# A nanobody against a Tf2-1 transposon protein

A binder to a β-sheet surface must fit exposed hydrophobic side chains while accommodating the charges among them. That problem was posed here by the transposon Tf2-1 polyprotein of Paramuricea clavata, possibly represented by a single domain. All structures were modelled, and computation, not experiment, decided whether a mutation strengthened, weakened or maintained binding.

Target sequence: MIPSEVLPRPWHTVSADLFKVNNFWYIVIADYYSKFPFVKKLNNLTATTVVNVVRSIFSEQGIPETLICDNGTQFTSAQLQDLAKRYGFRVVTSSLYYPKGPGFIERQVQTVKIKYH

Starting nanobody: EVQLVESGGGLVQPGGSLRLSCAASGSTFIVLIQAWYRQAPGKGRELVAGIFADGRTEYADSVKGRFTISRDNAKNTLYLQMNSLRPEDTAVYYCAFWIVPDGSDKVRNYWGQGTLVTVSS

In silico complex, binder last:
Amino acid sequence: MIPSEVLPRPWHTVSADLFKVNNFWYIVIADYYSKFPFVKKLNNLTATTVVNVVRSIFSEQGIPETLICDNGTQFTSAQLQDLAKRYGFRVVTSSLYYPKGPGFIERQVQTVKIKYH
Amino acid sequence: EVQLVESGGGLVQPGGSLRLSCAASGSTFIVLIQAWYRQAPGKGRELVAGIFADGRTEYADSVKGRFTISRDNAKNTLYLQMNSLRPEDTAVYYCAFWIVPDGSDKVRNYWGQGTLVTVSS
């Protein structure tokens, strides 16, 4: 018997996070279901650079329905909201958690703030 | 160029343990993410465990508490300690690195050929 949870679609919900290695910043965008990461180097942390990299990944992989990210200024920009509107995805910011797998959201996320344009 | 080779797979009884190794060779590089994935027959490839350059780890819910990812940066080797193995852990296990090769500003992704783990009576 298949569990009663909803079966996810590939690339339906993706998460974005930033991390630093040495003196360089990188963005990781991962499919929520498969956890497969797409990693790109960021030349700087401007909204323009982040939006360009998000656009590049989505152009290659397809447009998800939802992008989950933290409340960092690079993810709350007007430029990202404009991209979301043009491409038809929504940006969801987590106030507390970064989602990390099907069961992880159910246990870790208490509140998810949805930001639409 | 970078090559990844997994080892340590085999046949084991339920409740047993195995330790997988993934050795990297070739050109030098900066590590960003290292991970173990697995693929059971007829299923898609799924994340088992991952480790970031800064030491953060992630685990699939199905393996938490039983599997431990670790690495030895001096040997460019990634490990997966698998304890309390179950028949549903049967799969081909693949290691994967996301790296920046020396002299490059591009992230590259490399996969090993896989090592078979069979958990059966």

Numbering ran sequentially along each chain, without an antibody scheme. Every mutation was made in the binder, on the best design so far, called the template.

## The hydrophobic face and its rim

Trial 1 introduced p.Leu32Gly + p.Phe52Tyr. Leu32, in CDR1, had packed against target Phe19, Val21 and Tyr26, and Phe52, in CDR2, against target Phe19 and Val28. The computed verdict was strongly detrimental. No reliable pose emerged, perhaps because glycine emptied a hydrophobic contact, though the added hydroxyl could also have mattered.

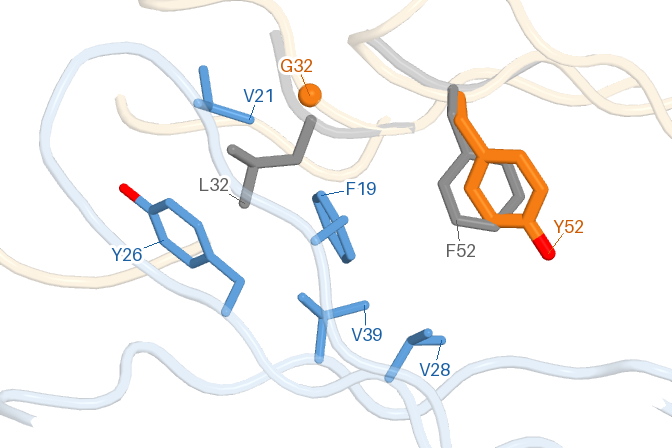
The p.Leu32Gly + p.Phe52Tyr sites with target Phe19, Val21, Tyr26 and Val28, showing old side chains in gray, new in orange and target residues in blue. Each close-up shows one of several predicted models, with close polar atoms joined by dashes; the text counts only contacts that most of the models share.

Trial 2, p.Leu32Ile + p.Trp98Ser, altered the same leucine and a CDR3 tryptophan lying on target Phe36, Pro37 and Val39. By the model's reckoning, the variant bound far more weakly than the template. It could not be placed with confidence; losing the broad indole ring was a plausible, unisolated cause.

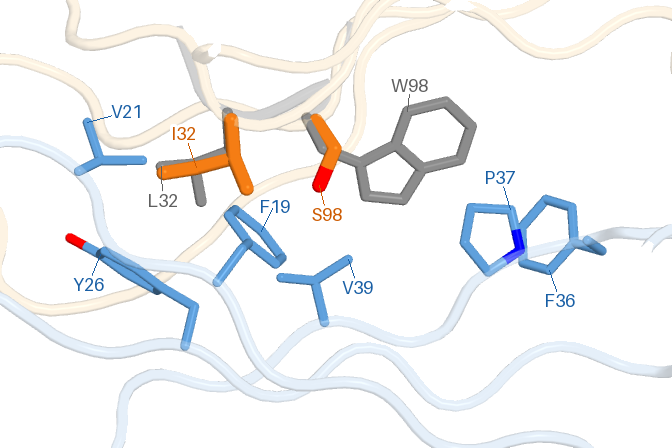
The p.Leu32Ile + p.Trp98Ser sites with target Phe19, Tyr26, Phe36 and Pro37.

Trial 3 combined p.Ile30Thr + p.Lys106Asp. Ile30 (CDR1) had grazed target Val21 and Asn22, while Lys106 (CDR3) had no lasting partner. The pair made for a better predicted binder and entered the template. The pose shifted, but neither position gained contacts to explain the improvement. The charge reversal may have suited a site bearing several lysines.

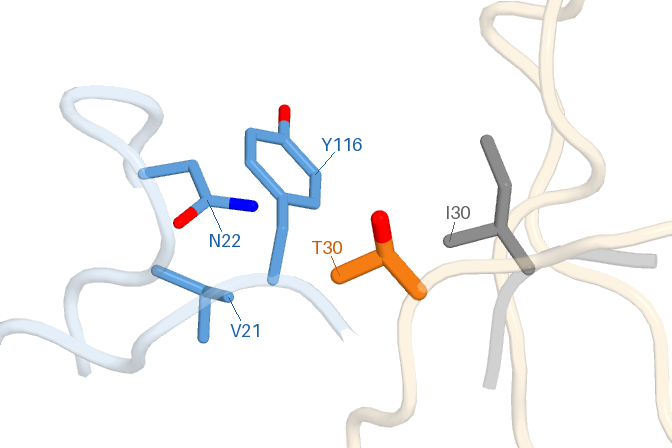
The p.Ile30Thr site with target Val21 and Asn22.

In trial 4, p.Asp54Leu removed a CDR2 salt bridge to target Arg107. The variant was predicted to perform worse than the template. In a shifted pose, leucine only brushed target Val109 and Thr111, and binder Arg56 lost its bridge to target Asp17. Slight hydrophobic contact apparently could not replace two ion pairs.

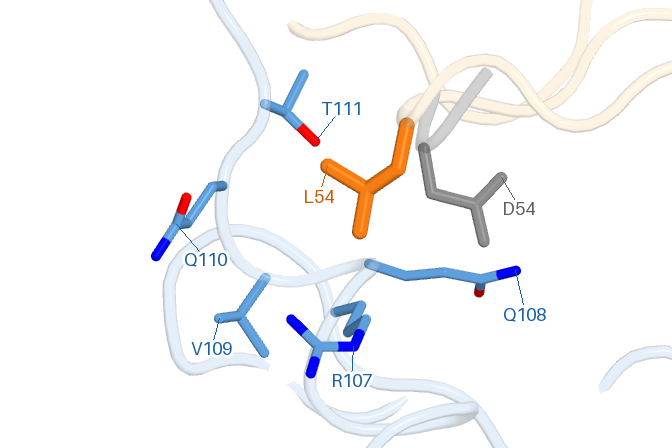
The p.Asp54Leu site with target Arg107, Val109 and Thr111.

## The CDR3 contacts and their neighbours

Trial 5 tested p.Trp98Met alone, replacing the ring that covered target Phe36, Pro37 and Val39. Predicted affinity fell steeply. The binder moved, and methionine kept Pro37 and Val39 but missed Phe36. Hydrophobicity alone seemed insufficient: this patch probably required tryptophan's breadth.

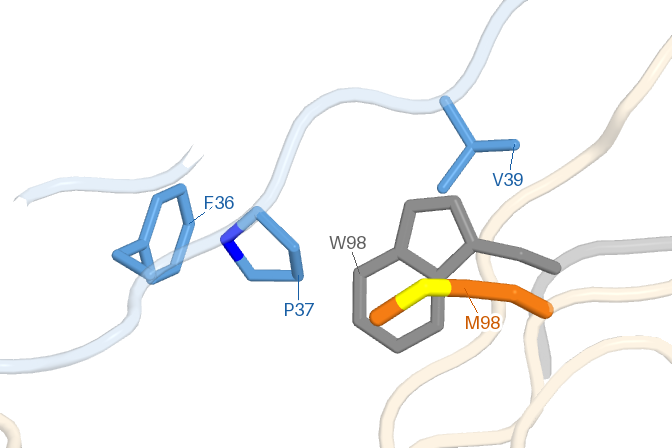
The p.Trp98Met site with target Phe36, Pro37 and Val39.

Trial 6 made p.Ala53Met + p.Val107Asn. Ala53 (CDR2) had lightly touched target Val21, and Val107 (CDR3) had rested on target Tyr26 and Val39. The model judged the pair highly detrimental. No dependable pose remained, possibly because methionine crowded the interface or an amide suited the nonpolar patch poorly.

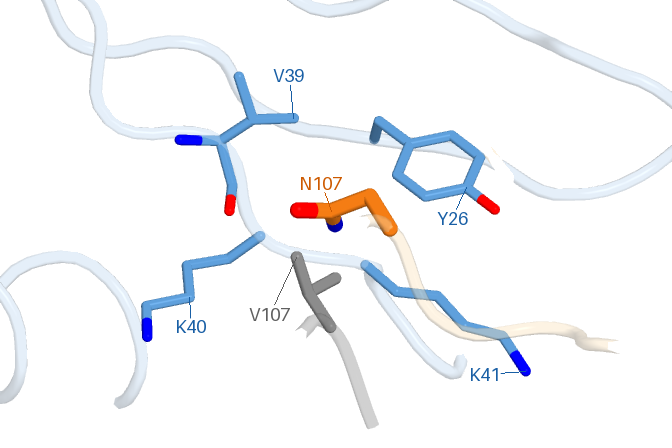
The p.Val107Asn site with target Tyr26 and Val39.

## Around target Phe19

Trial 7, p.Leu32Ser + p.Phe52Val, shrank the leucine spanning target Phe19, Val21 and Tyr26 and a phenylalanine that by then only skimmed target Phe19 and Val28. The model reckoned this a weaker binder. In a new pose, both replacements met Phe19, and serine kept Tyr26 but lost Val21. Binder Ile33 traded target Pro37 for Phe19 and Val28, and binder Arg56 hydrogen-bonded to the backbone of target Leu18. Repacking seemingly compensated only in part.

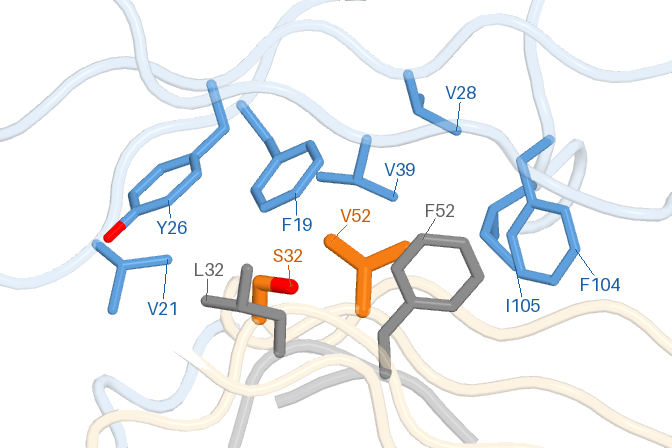
The p.Leu32Ser + p.Phe52Val sites with target Phe19, Val21, Tyr26 and Val28.

Trial 8 applied p.Leu32Asn + p.Ala53Ser to two residues that shared target Val21, the leucine also reaching Phe19 and Tyr26. This made for a much worse predicted binder. Its placement was uncertain; burying polar groups against nonpolar ones may have cost hydration without supplying partners.

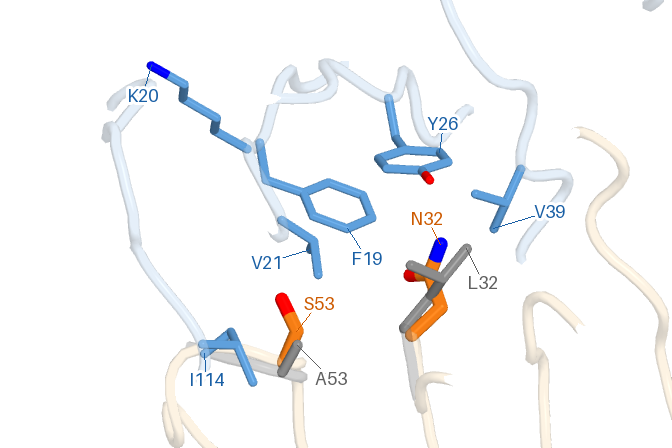
The p.Leu32Asn + p.Ala53Ser sites with target Phe19, Val21 and Tyr26.

## CDR2 and the charged edge

Trial 9 brought p.Gly50Asn + p.Arg56Ala into CDR2. Gly50 had made no steady contact; Arg56 had paired with target Asp17 but lay near the like charge of target Arg107. The variant outperformed the template in prediction and replaced it. After a shift, Asn50 brushed target Lys35, Ala56 grazed Arg107, and binder Phe52 packed on that arginine. Relief of repulsion may have outweighed the lost bridge, although neither mutation was tested alone.

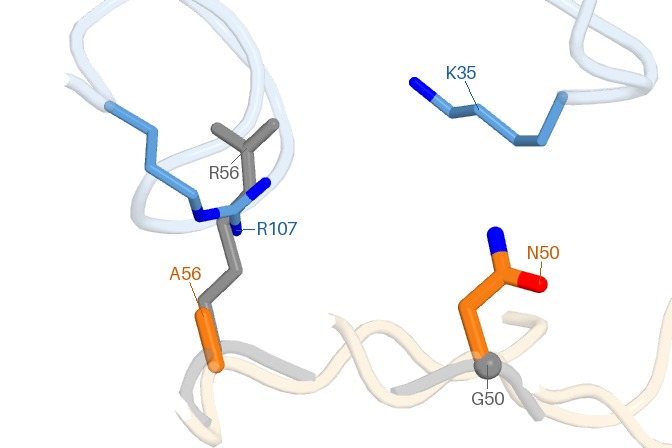
The p.Gly50Asn + p.Arg56Ala sites with target Lys35 and Arg107.

In trial 10, p.Phe52Arg replaced the ring now resting on target Arg107. Computed affinity increased, and the mutation was kept. With the pose adjusted, Arg52 bridged to target Asp17 and packed on Phe19, while binder Glu58 paired with target Lys35. Arginine's charged tip and aliphatic stem probably suited an acid beside an aromatic ring. The gain came despite binder Tyr37 leaving target Phe36 and binder Val107 leaving target Tyr26 and Lys40.

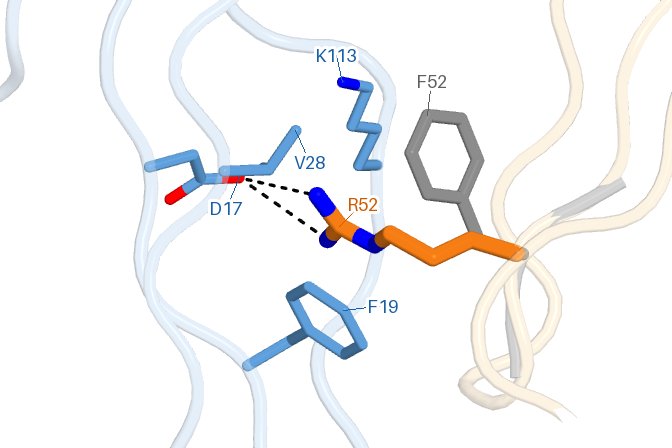
The p.Phe52Arg site with target Asp17 and Phe19.

Trial 11, p.Leu32Trp + p.Asp54Phe, enlarged the leucine on target Phe19, Val21 and Tyr26 and an aspartate now only grazing Phe19. The computed verdict was severely detrimental. No credible pose was found, suggesting that the two rings might not have fitted.

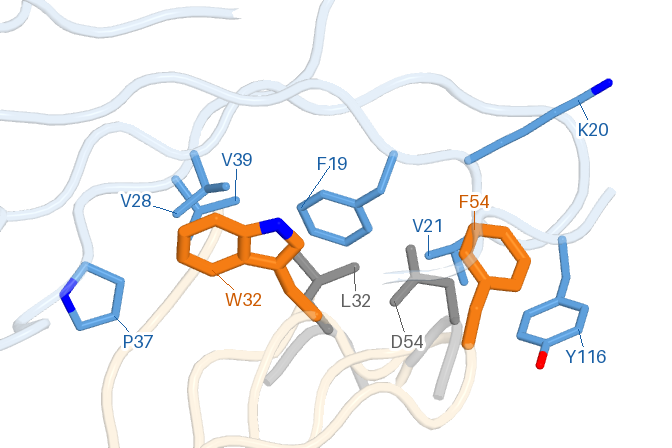
The p.Leu32Trp + p.Asp54Phe sites with target Phe19 and Val21.

Trial 12 made p.Asn50Gly + p.Arg52Gln. Asn50 had brushed target Lys35, and Arg52 had engaged target Asp17 and Phe19. By the model's reckoning, binding weakened. Gly50 had no steady partner, and the displaced binder set Gln52 and Ile33 on target Phe104 and Leu47 on target Ile105. Binder Tyr37 gained a hydrogen bond to the Lys35 backbone, but Glu58 lost that lysine. The loss of two salt bridges probably dominated.

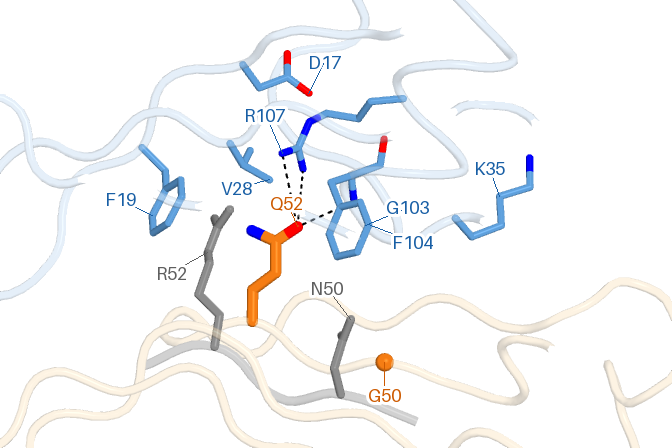
The p.Asn50Gly + p.Arg52Gln sites with target Asp17, Lys35 and Phe104.

## Across the sheet, from target Val21 to Pro37

Trial 13 introduced p.Ala53Phe + p.Trp98Phe, where alanine had packed on target Val21 and tryptophan on target Phe36 and Pro37. The result was a far poorer predicted binder. Phe53 added target Phe19, whereas Phe98 kept only Pro37. Binder Thr30, Tyr37 and Val107 gained contacts with target Asn22, Phe36 and Tyr26, respectively, so contacts alone explained little. As with methionine, however, position 98 had lost Phe36.

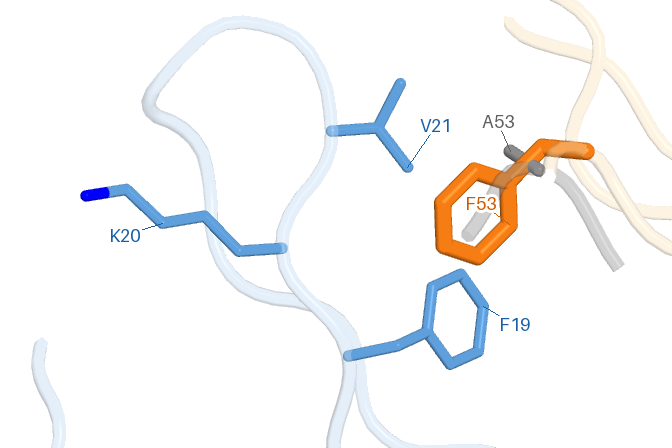
The p.Ala53Phe site with target Phe19 and Val21.

Trial 14 paired p.Ile33Leu + p.Val100Trp. Ile33 (CDR1) had lain against target Pro37, and Val100 (CDR3) against target Tyr26. The variant performed far below the template in the model. Its pose was unresolved; the bulky indole or the altered branching may have spoiled the fit.

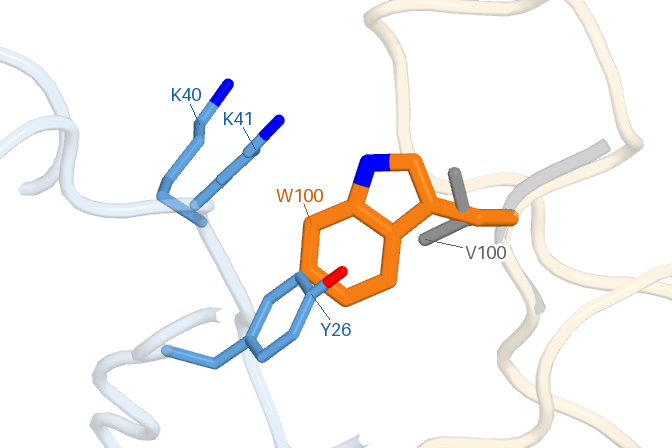
The p.Val100Trp site with target Tyr26, Lys40 and Lys41.

Trial 15, p.Leu32Ser + p.Arg52Gln, changed two residues packed on target Phe19, the arginine also pairing with Asp17. Expected affinity dropped sharply. No trustworthy pose survived, plausibly because hydrophobic packing and an ion pair were removed together.

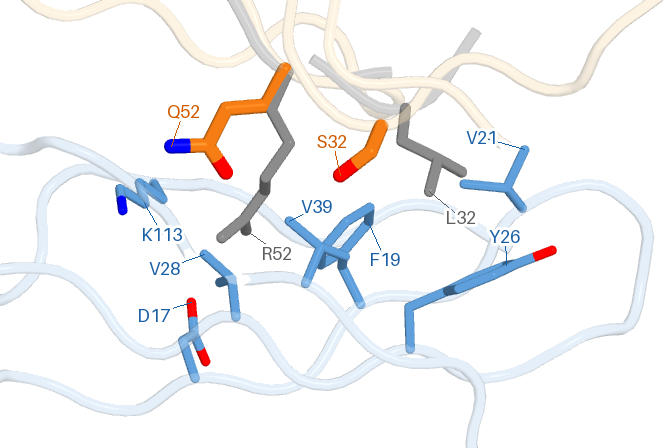
The p.Leu32Ser + p.Arg52Gln sites with target Asp17, Phe19, Val21 and Tyr26.

Trial 16 made only p.Ile33Arg, at the contact with target Pro37. The model's verdict was strongly detrimental. The binder had no well-defined placement, suggesting that a long, charged side chain suited these nonpolar surroundings poorly.

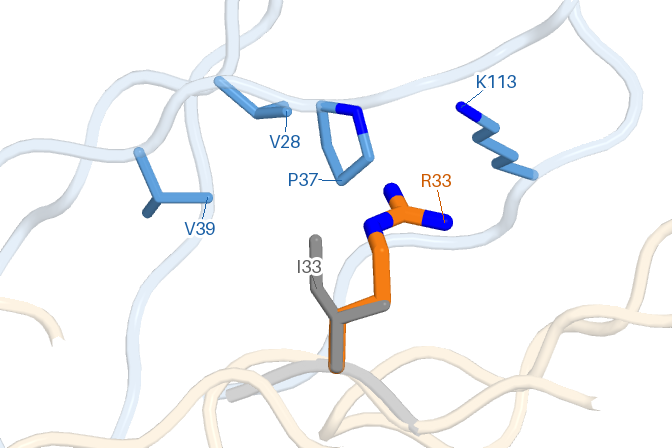
The p.Ile33Arg site with target Val28, Pro37 and Val39.

Trial 17 applied p.Ile33Phe + p.Asp54Trp to the isoleucine on target Pro37 and the aspartate skimming target Phe19. The model reckoned the variant weaker than the template. Phe33 reached target Phe19, Val28 and Val39, Trp54 met Phe19, and binder Val107 regained target Tyr26 and Lys40. The shifted pose, however, separated binder Arg52 from Asp17 and Phe19, which probably cost more than the new packing returned.

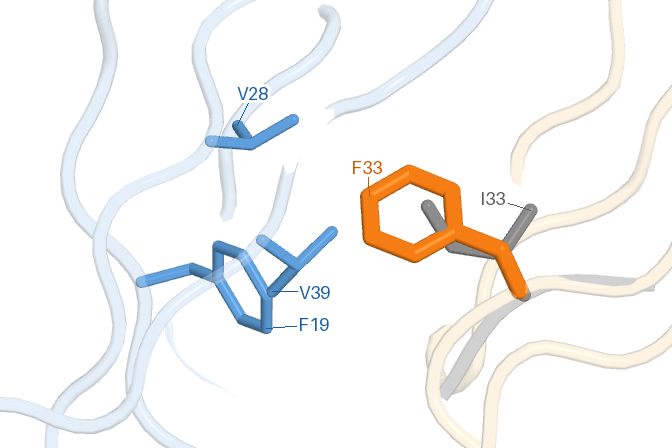
The p.Ile33Phe site with target Phe19, Val28 and Val39.

Trial 18, p.Asp54Ile + p.Trp98Leu, replaced that same aspartate and the tryptophan covering target Phe36 and Pro37. It made for a much worse predicted binder. No convincing pose appeared, consistent with a need for the large ring, although isoleucine could have contributed.

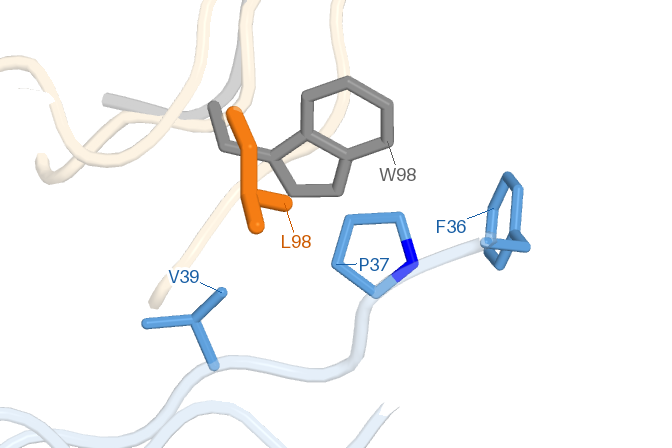
The p.Asp54Ile + p.Trp98Leu variant at position 98, with target Phe36, Pro37 and Val39.

## The interface as a whole

The best design was that of trial 10, carrying p.Ile30Thr + p.Gly50Asn + p.Phe52Arg + p.Arg56Ala + p.Lys106Asp. Its interface was modelled with confidence, and it was predicted to bind far better than the starting nanobody.

Final nanobody: EVQLVESGGGLVQPGGSLRLSCAASGSTFTVLIQAWYRQAPGKGRELVANIRADGATEYADSVKGRFTISRDNAKNTLYLQMNSLRPEDTAVYYCAFWIVPDGSDDVRNYWGQGTLVTVSS

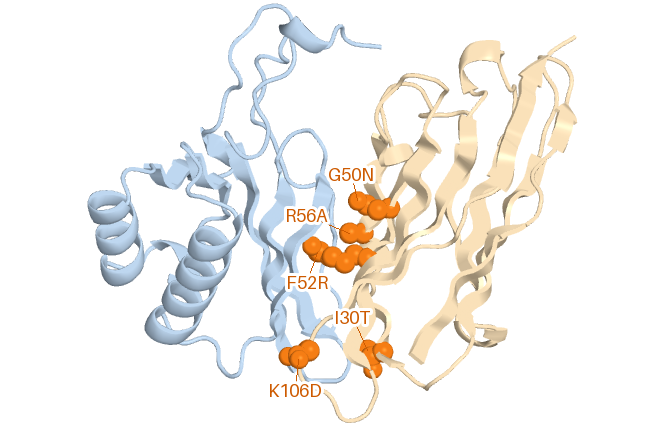
The final complex, with the target pale blue, the binder pale orange and side chains differing from the start as orange spheres.

The predictions favored an intact hydrophobic centre. Binder Trp98 supplied a broad ring for target Phe36 and Pro37, and Leu32 a medium aliphatic chain for target Phe19, Val21 and Tyr26. Compact nonpolar residues completed it: binder Ile33 on Pro37, Ala53 on Val21, Val100 on Tyr26 and Val107 on Val39. Of these six positions, only 33 and 98 were mutated alone, so the other preferences were less certain.

Around that centre, the predictions favored complementary charges: binder Arg52 for target Asp17, Glu58 for target Lys35, against which binder Leu47 also packed, and Asp105 for target Lys41. They disfavored smaller side chains at binder position 98, arginine at 33, hydrophobic replacements for Asp54, added bulk that displaced a salt bridge and, more tentatively, a positive charge beside target Arg107.